The target is a cytosolic protein from the bacterial family Alicyclobacillaceae, and the sequence used here may be just one domain of it.

Target sequence: MKFVNDLYNHYREQLVGDEEDAVIIVSGILEELEKEHLMEIISDMNRQELYEMLGRYMVEQLRDKMSRDGVGKHDGGPDLTGGGIH

The site is mostly helical, with a few loop residues, and mixes hydrophobic side chains with many acidic ones. The binder is a 94-residue minibinder that meets it with two helices.

Starting binder sequence: SKEITSKIMFYAILAALPKRIMKLLERRGDRKRMKRFLKMFIKAGEDAIEEVKELIKEVKDEKDKEELKRILKELKEMVRELKKELKELEEEEQ

The two are predicted to dock like this:
């Protein structure tokens, strides 16, 4: 997406590929954004990017719900809800 | 235009972002990451200053130009503060 590309091009010399760097930067961006700015960033995403983003979000939502409701506790082990996604 | 509006938003975020992130990093006490991020933000801010100066020359809408001048001032203030913070952090390492 264009926003992330522009950001990366300004920051890349000091980034070390650390996932925590990405989390810290993205968290800061989301705290600075107003809702209308967030929608503008989303509107620049292509169809494939939107499908992948929504799919990940929906999978995480389903996994969280199954975990909270104890789905799969018949497996006889502690916290076995997400067995194949590890 | 829509392209200019998007650039104004981008540079406004670039100017505001370092202060928010540095506060987070200070609370965590991650001094090595703080130093690296300060250098990152200073370099990005210096590049952004030059980019915004050129953009001001190209933009004809007086409202957009005024907004870009405000962002330019904020970028310069941000870079000055970050350089001071980096100097203080490097002095503490002694």
């Amino acid at each position: 997406m264009k926003f992330v590309n522009d950001l990366y091009n300004h920051y890349r010399e000091q980034l070390v590929g650390d996932e925590e760097d990405a989390v810290i930067i993205v968290s800061g961006i989301l705290e600075e954004l107003e809702k209308e700015h967030l929608m503008e960033i989303i509107s620049d995403m292509n169809r494939q990017e939107l499908y992948e983003m929504l799919g990940r979000y929906m999978v995480e939502q389903l996994r969280d719900k199954m975990s909270r409701d104890g789905v799969g506790k018949h497996d006889g082990g502690p916290d076995l809800t997400g067995g194949g996604i590890h | 235009s829509k392209e200019i509006t998007s650039k104004i938003m981008f540079y406004a975020i670039l100017a505001a972002l370092p202060k928010r992130i540095m506060k987070l990093l200070e609370r965590r006490g991650d001094r090595k990451r703080m130093k690296r991020f300060l250098k990152m933000f200073i370099k990005a801010g210096e590049d952004a200053i030059e980019e915004v100066k050129e953009l001001i020359k190209e933009v004809k809408d007086e409202k957009d130009k005024e907004e870009l001048k405000r962002i330019l001032k904020e970028l310069k203030e941000m870079v000055r503060e970050l350089k001071k913070e980096l100097k203080e952090l490097e002095e503490e390492e002694q």

Every structure and outcome here is computed, and no binding has been measured. Each mutant is made from the current lead, initially the starting binder, and ranked against it. All substitutions are in the binder.

Problem. How does Ile21Thr/Arg33Asn, with one substitution in each helix, compare with the start?

Solution. It ranks far worse, and no reliable binding arrangement emerges. In the lead, Ile21 rests on target Ile24 and Ile25, while Arg33 forms salt bridges with target Asp18, Glu20 and Asp21. Losing either the hydrophobic contact or the charge pairing could be responsible.

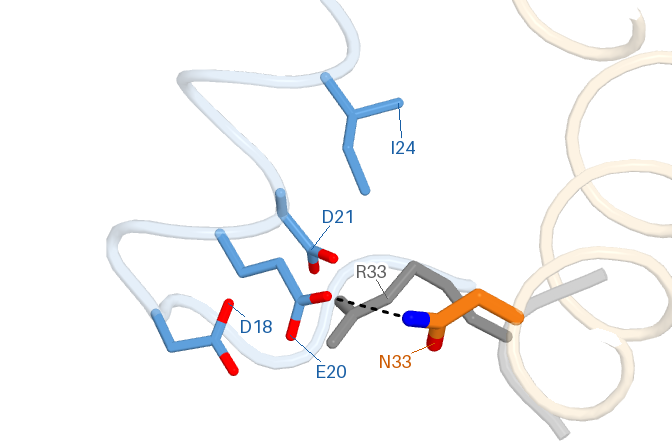
Arg33Asn is shown beside target Asp18, Glu20, Asp21 and Ile24, with the old side chain gray, the new one orange and target residues blue. Dashes in these pictures mark polar contacts in a single prediction; the text counts only contacts that most of the models share.

Problem. What happens with Arg20Met/Ala44Ser?

Solution. The ranking is about the same, so the lead stays. In helix 1, Met20 gives up arginine's salt bridges to target Glu31 and Glu32 but still lies against Gly28 and Glu31. In helix 2, Ser44 adds hydrogen bonds to target His10. Either the bridges are dispensable or the serine compensates.

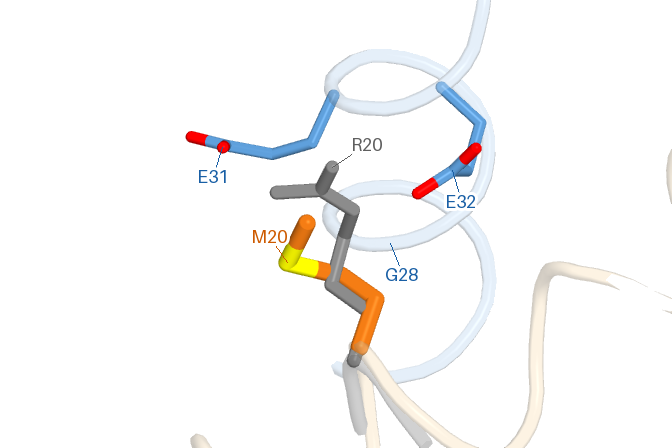
Arg20Met is shown with target Gly28, Glu31 and Glu32.

Problem. How does Arg20Asp/Met40Ser fare?

Solution. It ranks far worse. Asp20 puts a negative charge beside target Glu31 and Glu32, which probably repel it. In helix 2, Ser40 hydrogen-bonds to the backbone of target Tyr11 but loses methionine's packing against that residue and Leu15.

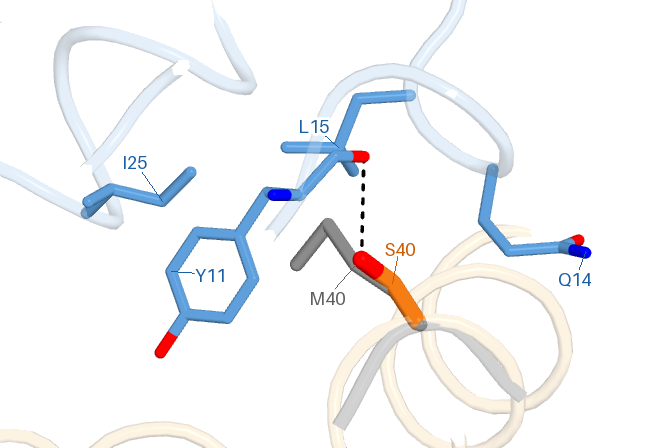
Met40Ser is shown with target Tyr11, Gln14, Leu15 and Ile25.

Problem. What does Arg33Ile/Lys39Met do to helix 2?

Solution. This mutant ranks worse. Ile33 cannot form arginine's salt bridges and only grazes target Glu20 and Ile24. Met39 hardly reaches target Gln14, where lysine rested. Leaving the acidic cluster without its partner is a plausible cost.

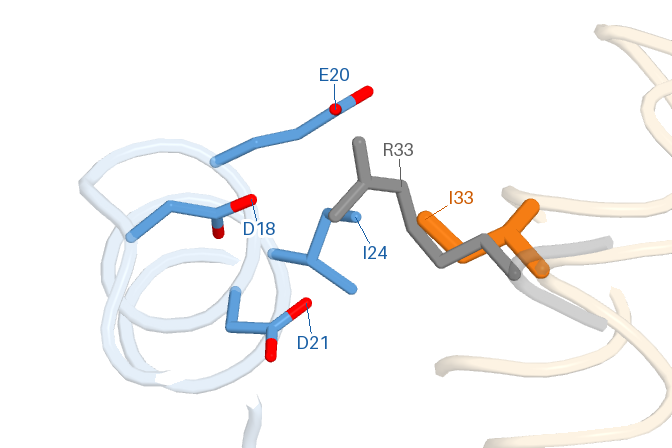
Arg33Ile is shown with target Asp18, Glu20, Asp21 and Ile24.

Problem. Where does Phe10Asp/Ile13Leu, in helix 1, rank?

Solution. Worse than the lead. Phe10 lay against target Phe3, Asp6, Leu7 and His10. Aspartate abandons that packing and brings a like charge near Asp6, although it hydrogen-bonds to target His37. Leu13 keeps isoleucine's contacts with target Phe3 and Leu33 and adds others, so suspicion falls mainly on position 10.

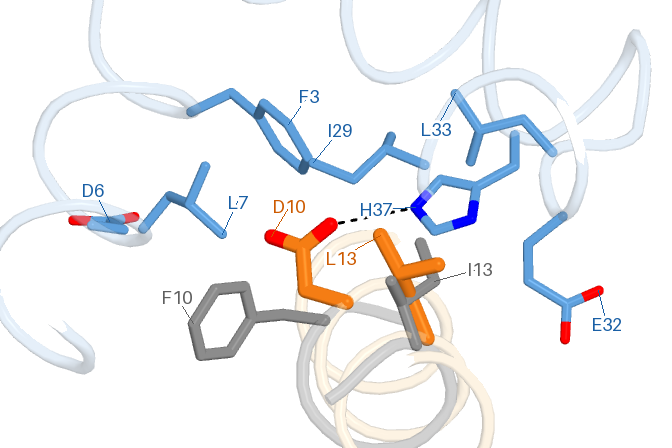
Phe10Asp/Ile13Leu is shown with target Phe3, Asp6, Leu7, Ile29, Glu32, Leu33 and His37.

Problem. What is the effect of Ile21Tyr/Glu51Ser?

Solution. The design ranks far worse. Tyr21 keeps target Ile24 and Ile25, reaches Gly28 and hydrogen-bonds to Tyr11. However, the binder's Leu17 loses target Tyr11 and Gly28, suggesting that the ring displaces its neighbor. In helix 2, Ser51 also drops glutamate's hydrogen bond to target His10.

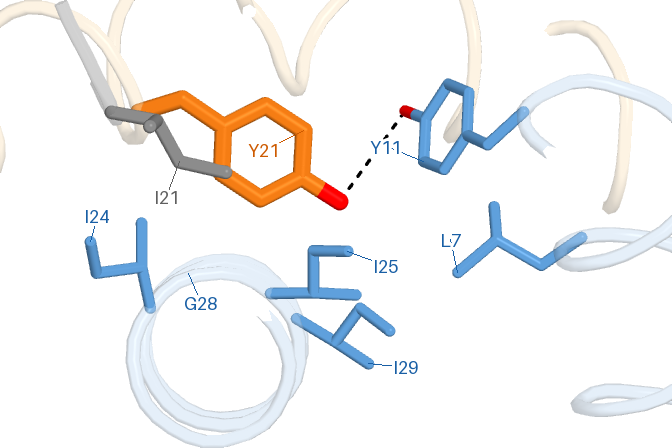
Ile21Tyr is shown with target Leu7, Tyr11, Ile24, Ile25, Gly28 and Ile29.

Problem. How does the binder respond to Leu14Thr/Phe41Leu?

Solution. It ranks far worse, with no dependable placement on the target. Leu14 in helix 1 and Phe41 in helix 2 both pressed on target Tyr11, and Leu14 also met His10. Shrinking both may remove too much hydrophobic support around that ring.

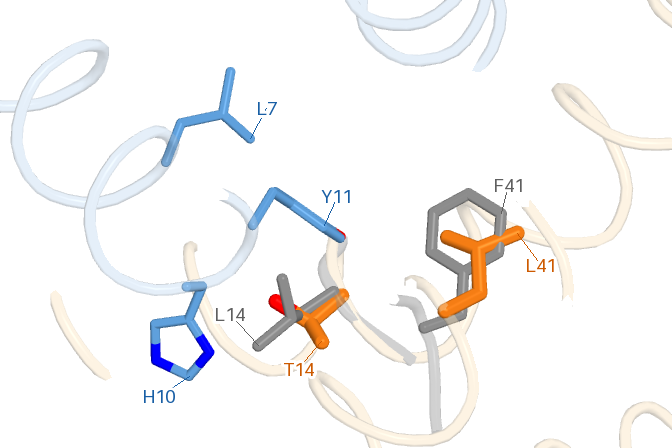
Leu14Thr/Phe41Leu is shown with target Leu7, His10 and Tyr11.

Problem. What comes of Arg20Val/Phe41Ile?

Solution. The result ranks far worse. Val20 keeps arginine's packing but not its salt bridges, and Ile41 still touches target Tyr11. The earlier Met20 mutant lost those bridges without falling, so contacts alone do not explain this. Both new residues branch near the backbone, which may suit these helices poorly.

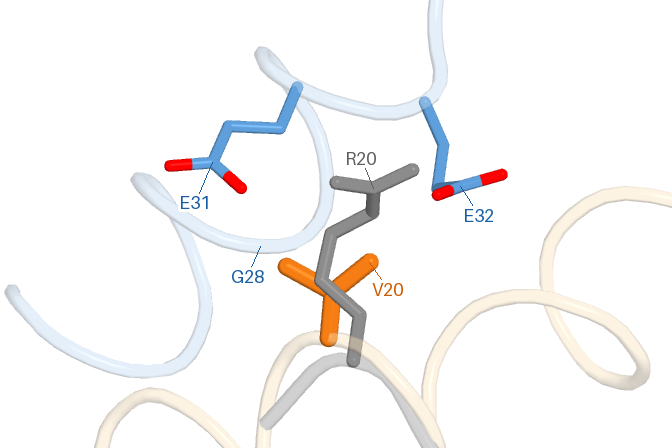
Arg20Val is shown with target Gly28, Glu31 and Glu32.

Problem. How does Met9Asn/Phe37Val compare?

Solution. Its ranking is far worse. In helix 1, Met9 spanned target Phe3, His37, Glu40 and Ile41, whereas asparagine only touches His37 and hydrogen-bonds to Glu40. In helix 2, Phe37 covered target Asp21 and Ile25, while valine finds no lasting contact. Both changes expose hydrophobic surface, a likely penalty.

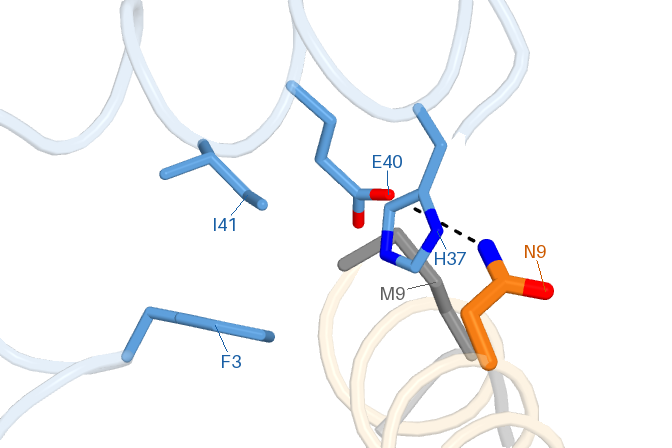
Met9Asn is shown with target Phe3, His37, Glu40 and Ile41.

Problem. What follows from Arg36Gln/Met40Glu in helix 2?

Solution. The mutant ranks worse. Arg36 paired with target Asp21, hydrogen-bonded to the backbone of Gln14 and leaned on Gln14 and Val16. Glutamine merely brushes Gln14. Glu40 retains target Tyr11 and Gln14 but sits near Glu13. Both changes make the binder more negative against an acidic surface, which probably hurts.

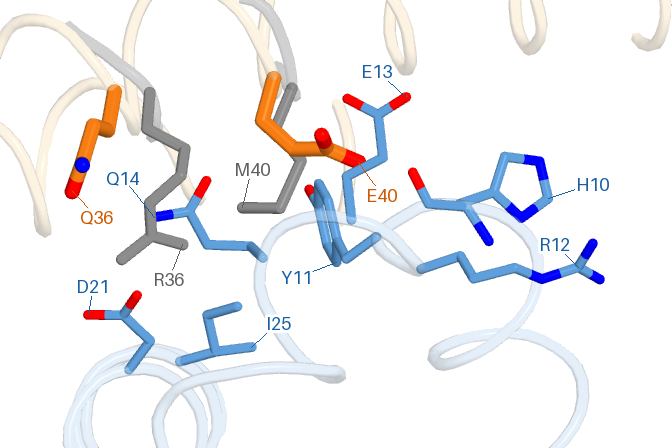
Arg36Gln/Met40Glu is shown with target His10, Tyr11, Arg12, Glu13, Gln14, Asp21 and Ile25.

Problem. Where does Ala16Lys/Arg36His land?

Solution. It ranks worse. In helix 1, Lys16 settles against target Glu32, which alanine scarcely reached, but forms no salt bridge. His36 preserves the hydrogen bond to the backbone of target Gln14 while losing Asp21 and Val16. That bond alone seems not to replace arginine's charge and reach.

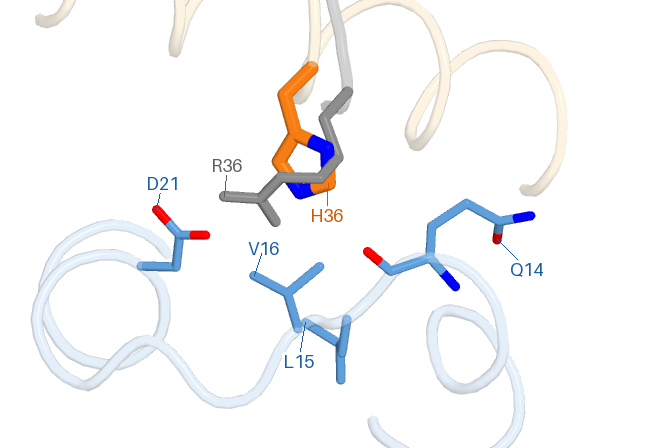
Arg36His is shown with target Gln14, Leu15, Val16 and Asp21.

Problem. What does Leu17Trp/Met40Phe do?

Solution. It ranks far worse. Leu17 sat on target Tyr11, Gly28 and Ile29. Tryptophan loses Gly28 and gains Leu7 and Ile25, while the binder's Leu14 and Arg20 shed contacts. Phe40 keeps methionine's partners. Crowding is plausible, though either new ring could cause it.

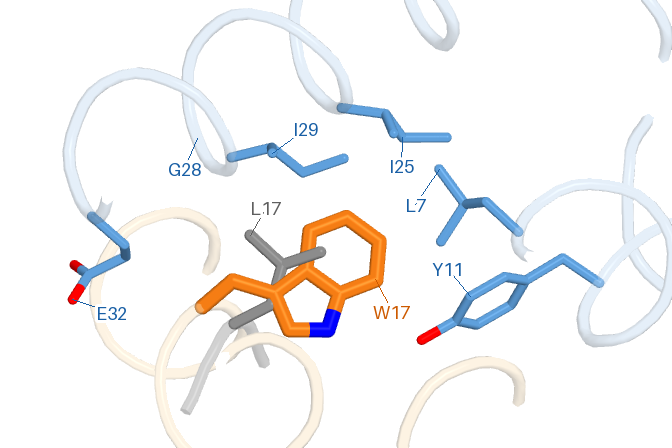
Leu17Trp is shown with target Leu7, Tyr11, Ile25, Gly28, Ile29 and Glu32.

Problem. How does Phe10Ser/Ala44Gln rank?

Solution. Far worse than the lead. Ser10 only skims target Phe3 and Asp6, vacating the patch that phenylalanine covered. Gln44 hydrogen-bonds to the backbone of target His10 but loses alanine's contact with Tyr11, and may be too long for this spot.

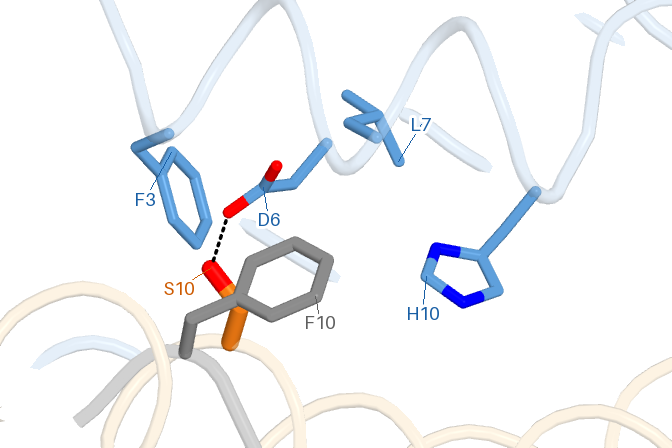
Phe10Ser is shown with target Phe3, Asp6, Leu7 and His10.

Problem. What about Leu25Ala/Arg28Tyr in helix 1?

Solution. The two designs rank about level, and the lead is kept. Position 25 makes only glancing contact with target Ile24 before and after. Tyr28 trades a salt bridge with target Glu20 for packing on Glu20 and Ile24, apparently a fair exchange.

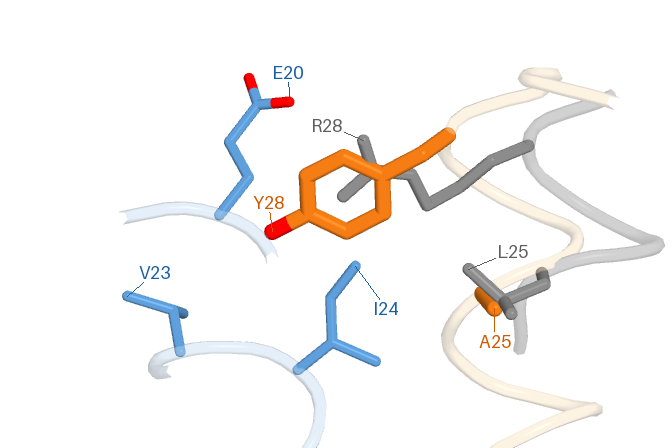
Leu25Ala/Arg28Tyr is shown with target Glu20, Val23 and Ile24.

Problem. How does helix 2 take Arg36Asp/Lys39His?

Solution. This one ranks worse. Asp36 holds none of arginine's contacts, and His39 is nearly out of reach of target Gln14. Every replacement of Arg36 has come in a lower-ranked mutant, which suggests a useful role, although none was tested alone.

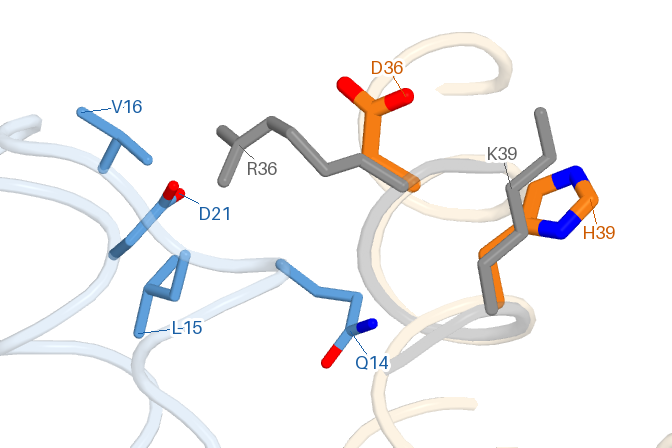
Arg36Asp/Lys39His is shown with target Gln14, Leu15, Val16 and Asp21.

Problem. What is the outcome of Phe37Trp/Phe41Tyr?

Solution. The mutant ranks far worse. Trp37 keeps target Asp21 and Ile25 and adds Ile24, while Tyr41 stays on target Tyr11. Only the binder's Lys39 loses a contact, with target Gln14, which hardly explains the drop. The larger ring or added hydroxyl may fit poorly.

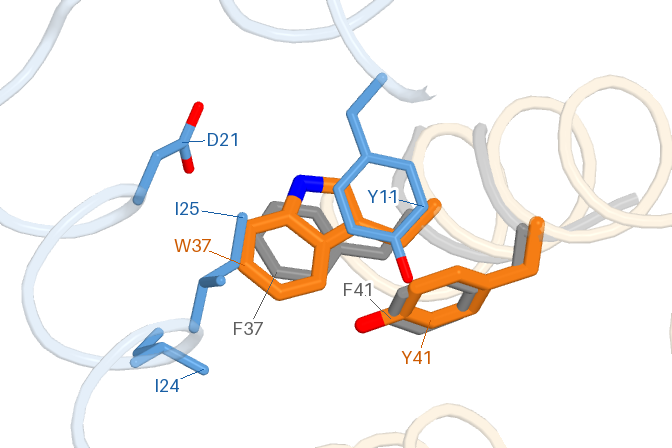
Phe37Trp/Phe41Tyr is shown with target Tyr11, Asp21, Ile24 and Ile25.

Problem. How does Leu17Ile/Ala44Gly fare?

Solution. It ranks better and becomes the current lead. Ile17 keeps target Ile29, leaving Tyr11 and Gly28 for Glu32. Gly44 replaces alanine's packing with a backbone hydrogen bond to target His10, and the binder's Lys43 now reaches target Gln14. Removing the methyl group may let helix 2 sit closer, but neither substitution can be credited alone.

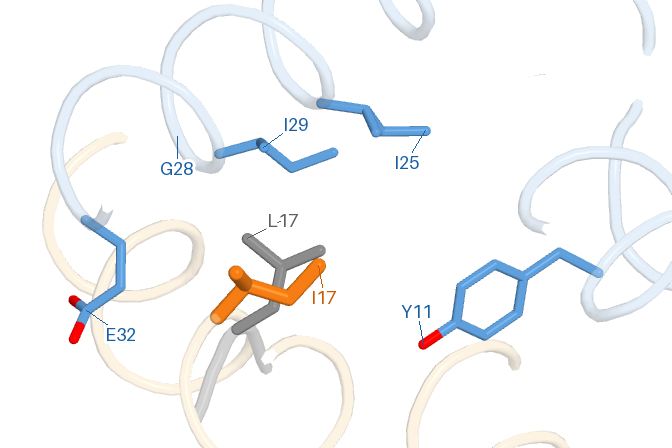
Leu17Ile is shown with target Tyr11, Ile25, Gly28, Ile29 and Glu32.

Problem. What does Phe10Leu/Phe37Gln do to this lead?

Solution. It ranks worse. Leu10 keeps target Asp6 but loses Phe3 and Leu7. Gln37 hydrogen-bonds to target Asp21 but leaves Ile24 and Ile25. The new polar bond apparently cannot make up for removing both rings.

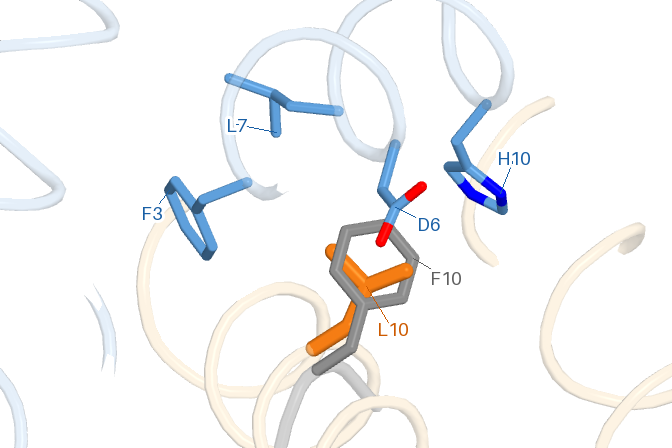
Phe10Leu is shown with target Phe3, Asp6, Leu7 and His10.

Problem. Where does Met9Leu/Ile17Phe, in helix 1, stand?

Solution. It ranks better and takes over as the current lead. Leu9 keeps target His37 and Glu40 and recovers Ile41, which Met9 had lost in the previous lead. Phe17 keeps target Ile29 and trades Glu32 for Tyr11, Ile25 and Gly28. Phenylalanine may fill this hydrophobic space without tryptophan's excess bulk, though Leu9 could share the credit.

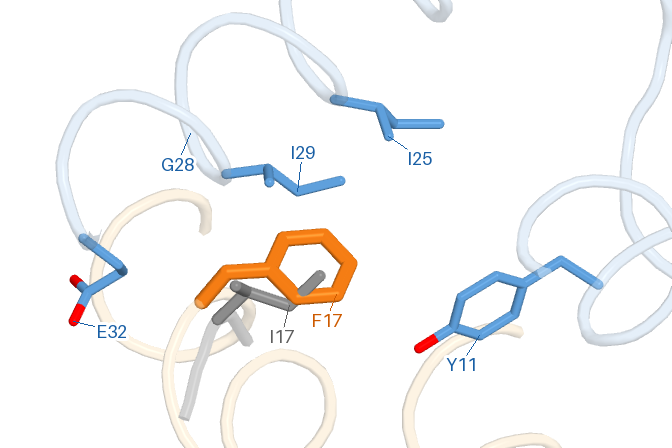
Ile17Phe is shown with target Tyr11, Ile25, Gly28, Ile29 and Glu32.

This is the best design overall. It differs from the start by Met9Leu/Leu17Phe/Ala44Gly, ranks far better, and has a confidently predicted interface.

Final binder sequence: SKEITSKILFYAILAAFPKRIMKLLERRGDRKRMKRFLKMFIKGGEDAIEEVKELIKEVKDEKDKEELKRILKELKEMVRELKKELKELEEEEQ

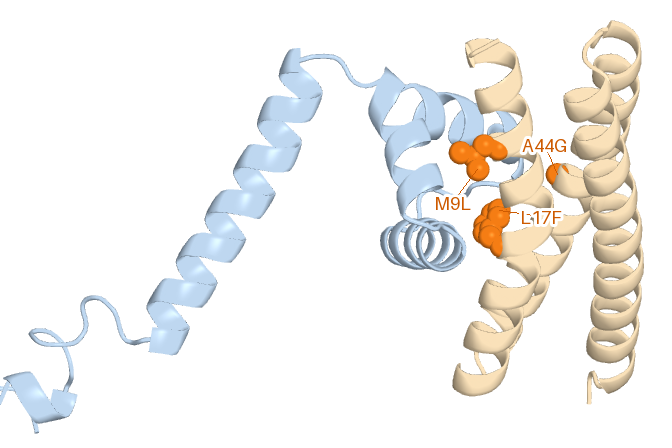
The final complex is shown with the target pale blue, the binder pale orange and the side chains that differ from the start as orange spheres.

For this target, the predictions favor a well-fitted hydrophobic center flanked by positive charge. On the binder's helix 1, that means leucine at 9 and phenylalanine at 10, followed by Ile13, Leu14, Phe17 and Ile21, which together cover target Phe3, Leu7, Tyr11, Ile24, Ile25, Ile29 and Ile41. On helix 2, they favor Phe37 over the target's Ile24 and Ile25, Met40 and Phe41 against its Tyr11, and a very small residue at 44 beside its His10. Binder Arg33 and Arg36 suit the acidic cluster of target Asp18, Glu20 and Asp21, while binder positions 20, 25 and 28 allow some variation.

The predictions disfavor acidic residues facing the target's carboxylates, small or polar replacements in the hydrophobic center, and extra bulk such as tryptophan at 17 or 37 or tyrosine at 21. Because the substitutions came in pairs, each single-position preference remains an inference.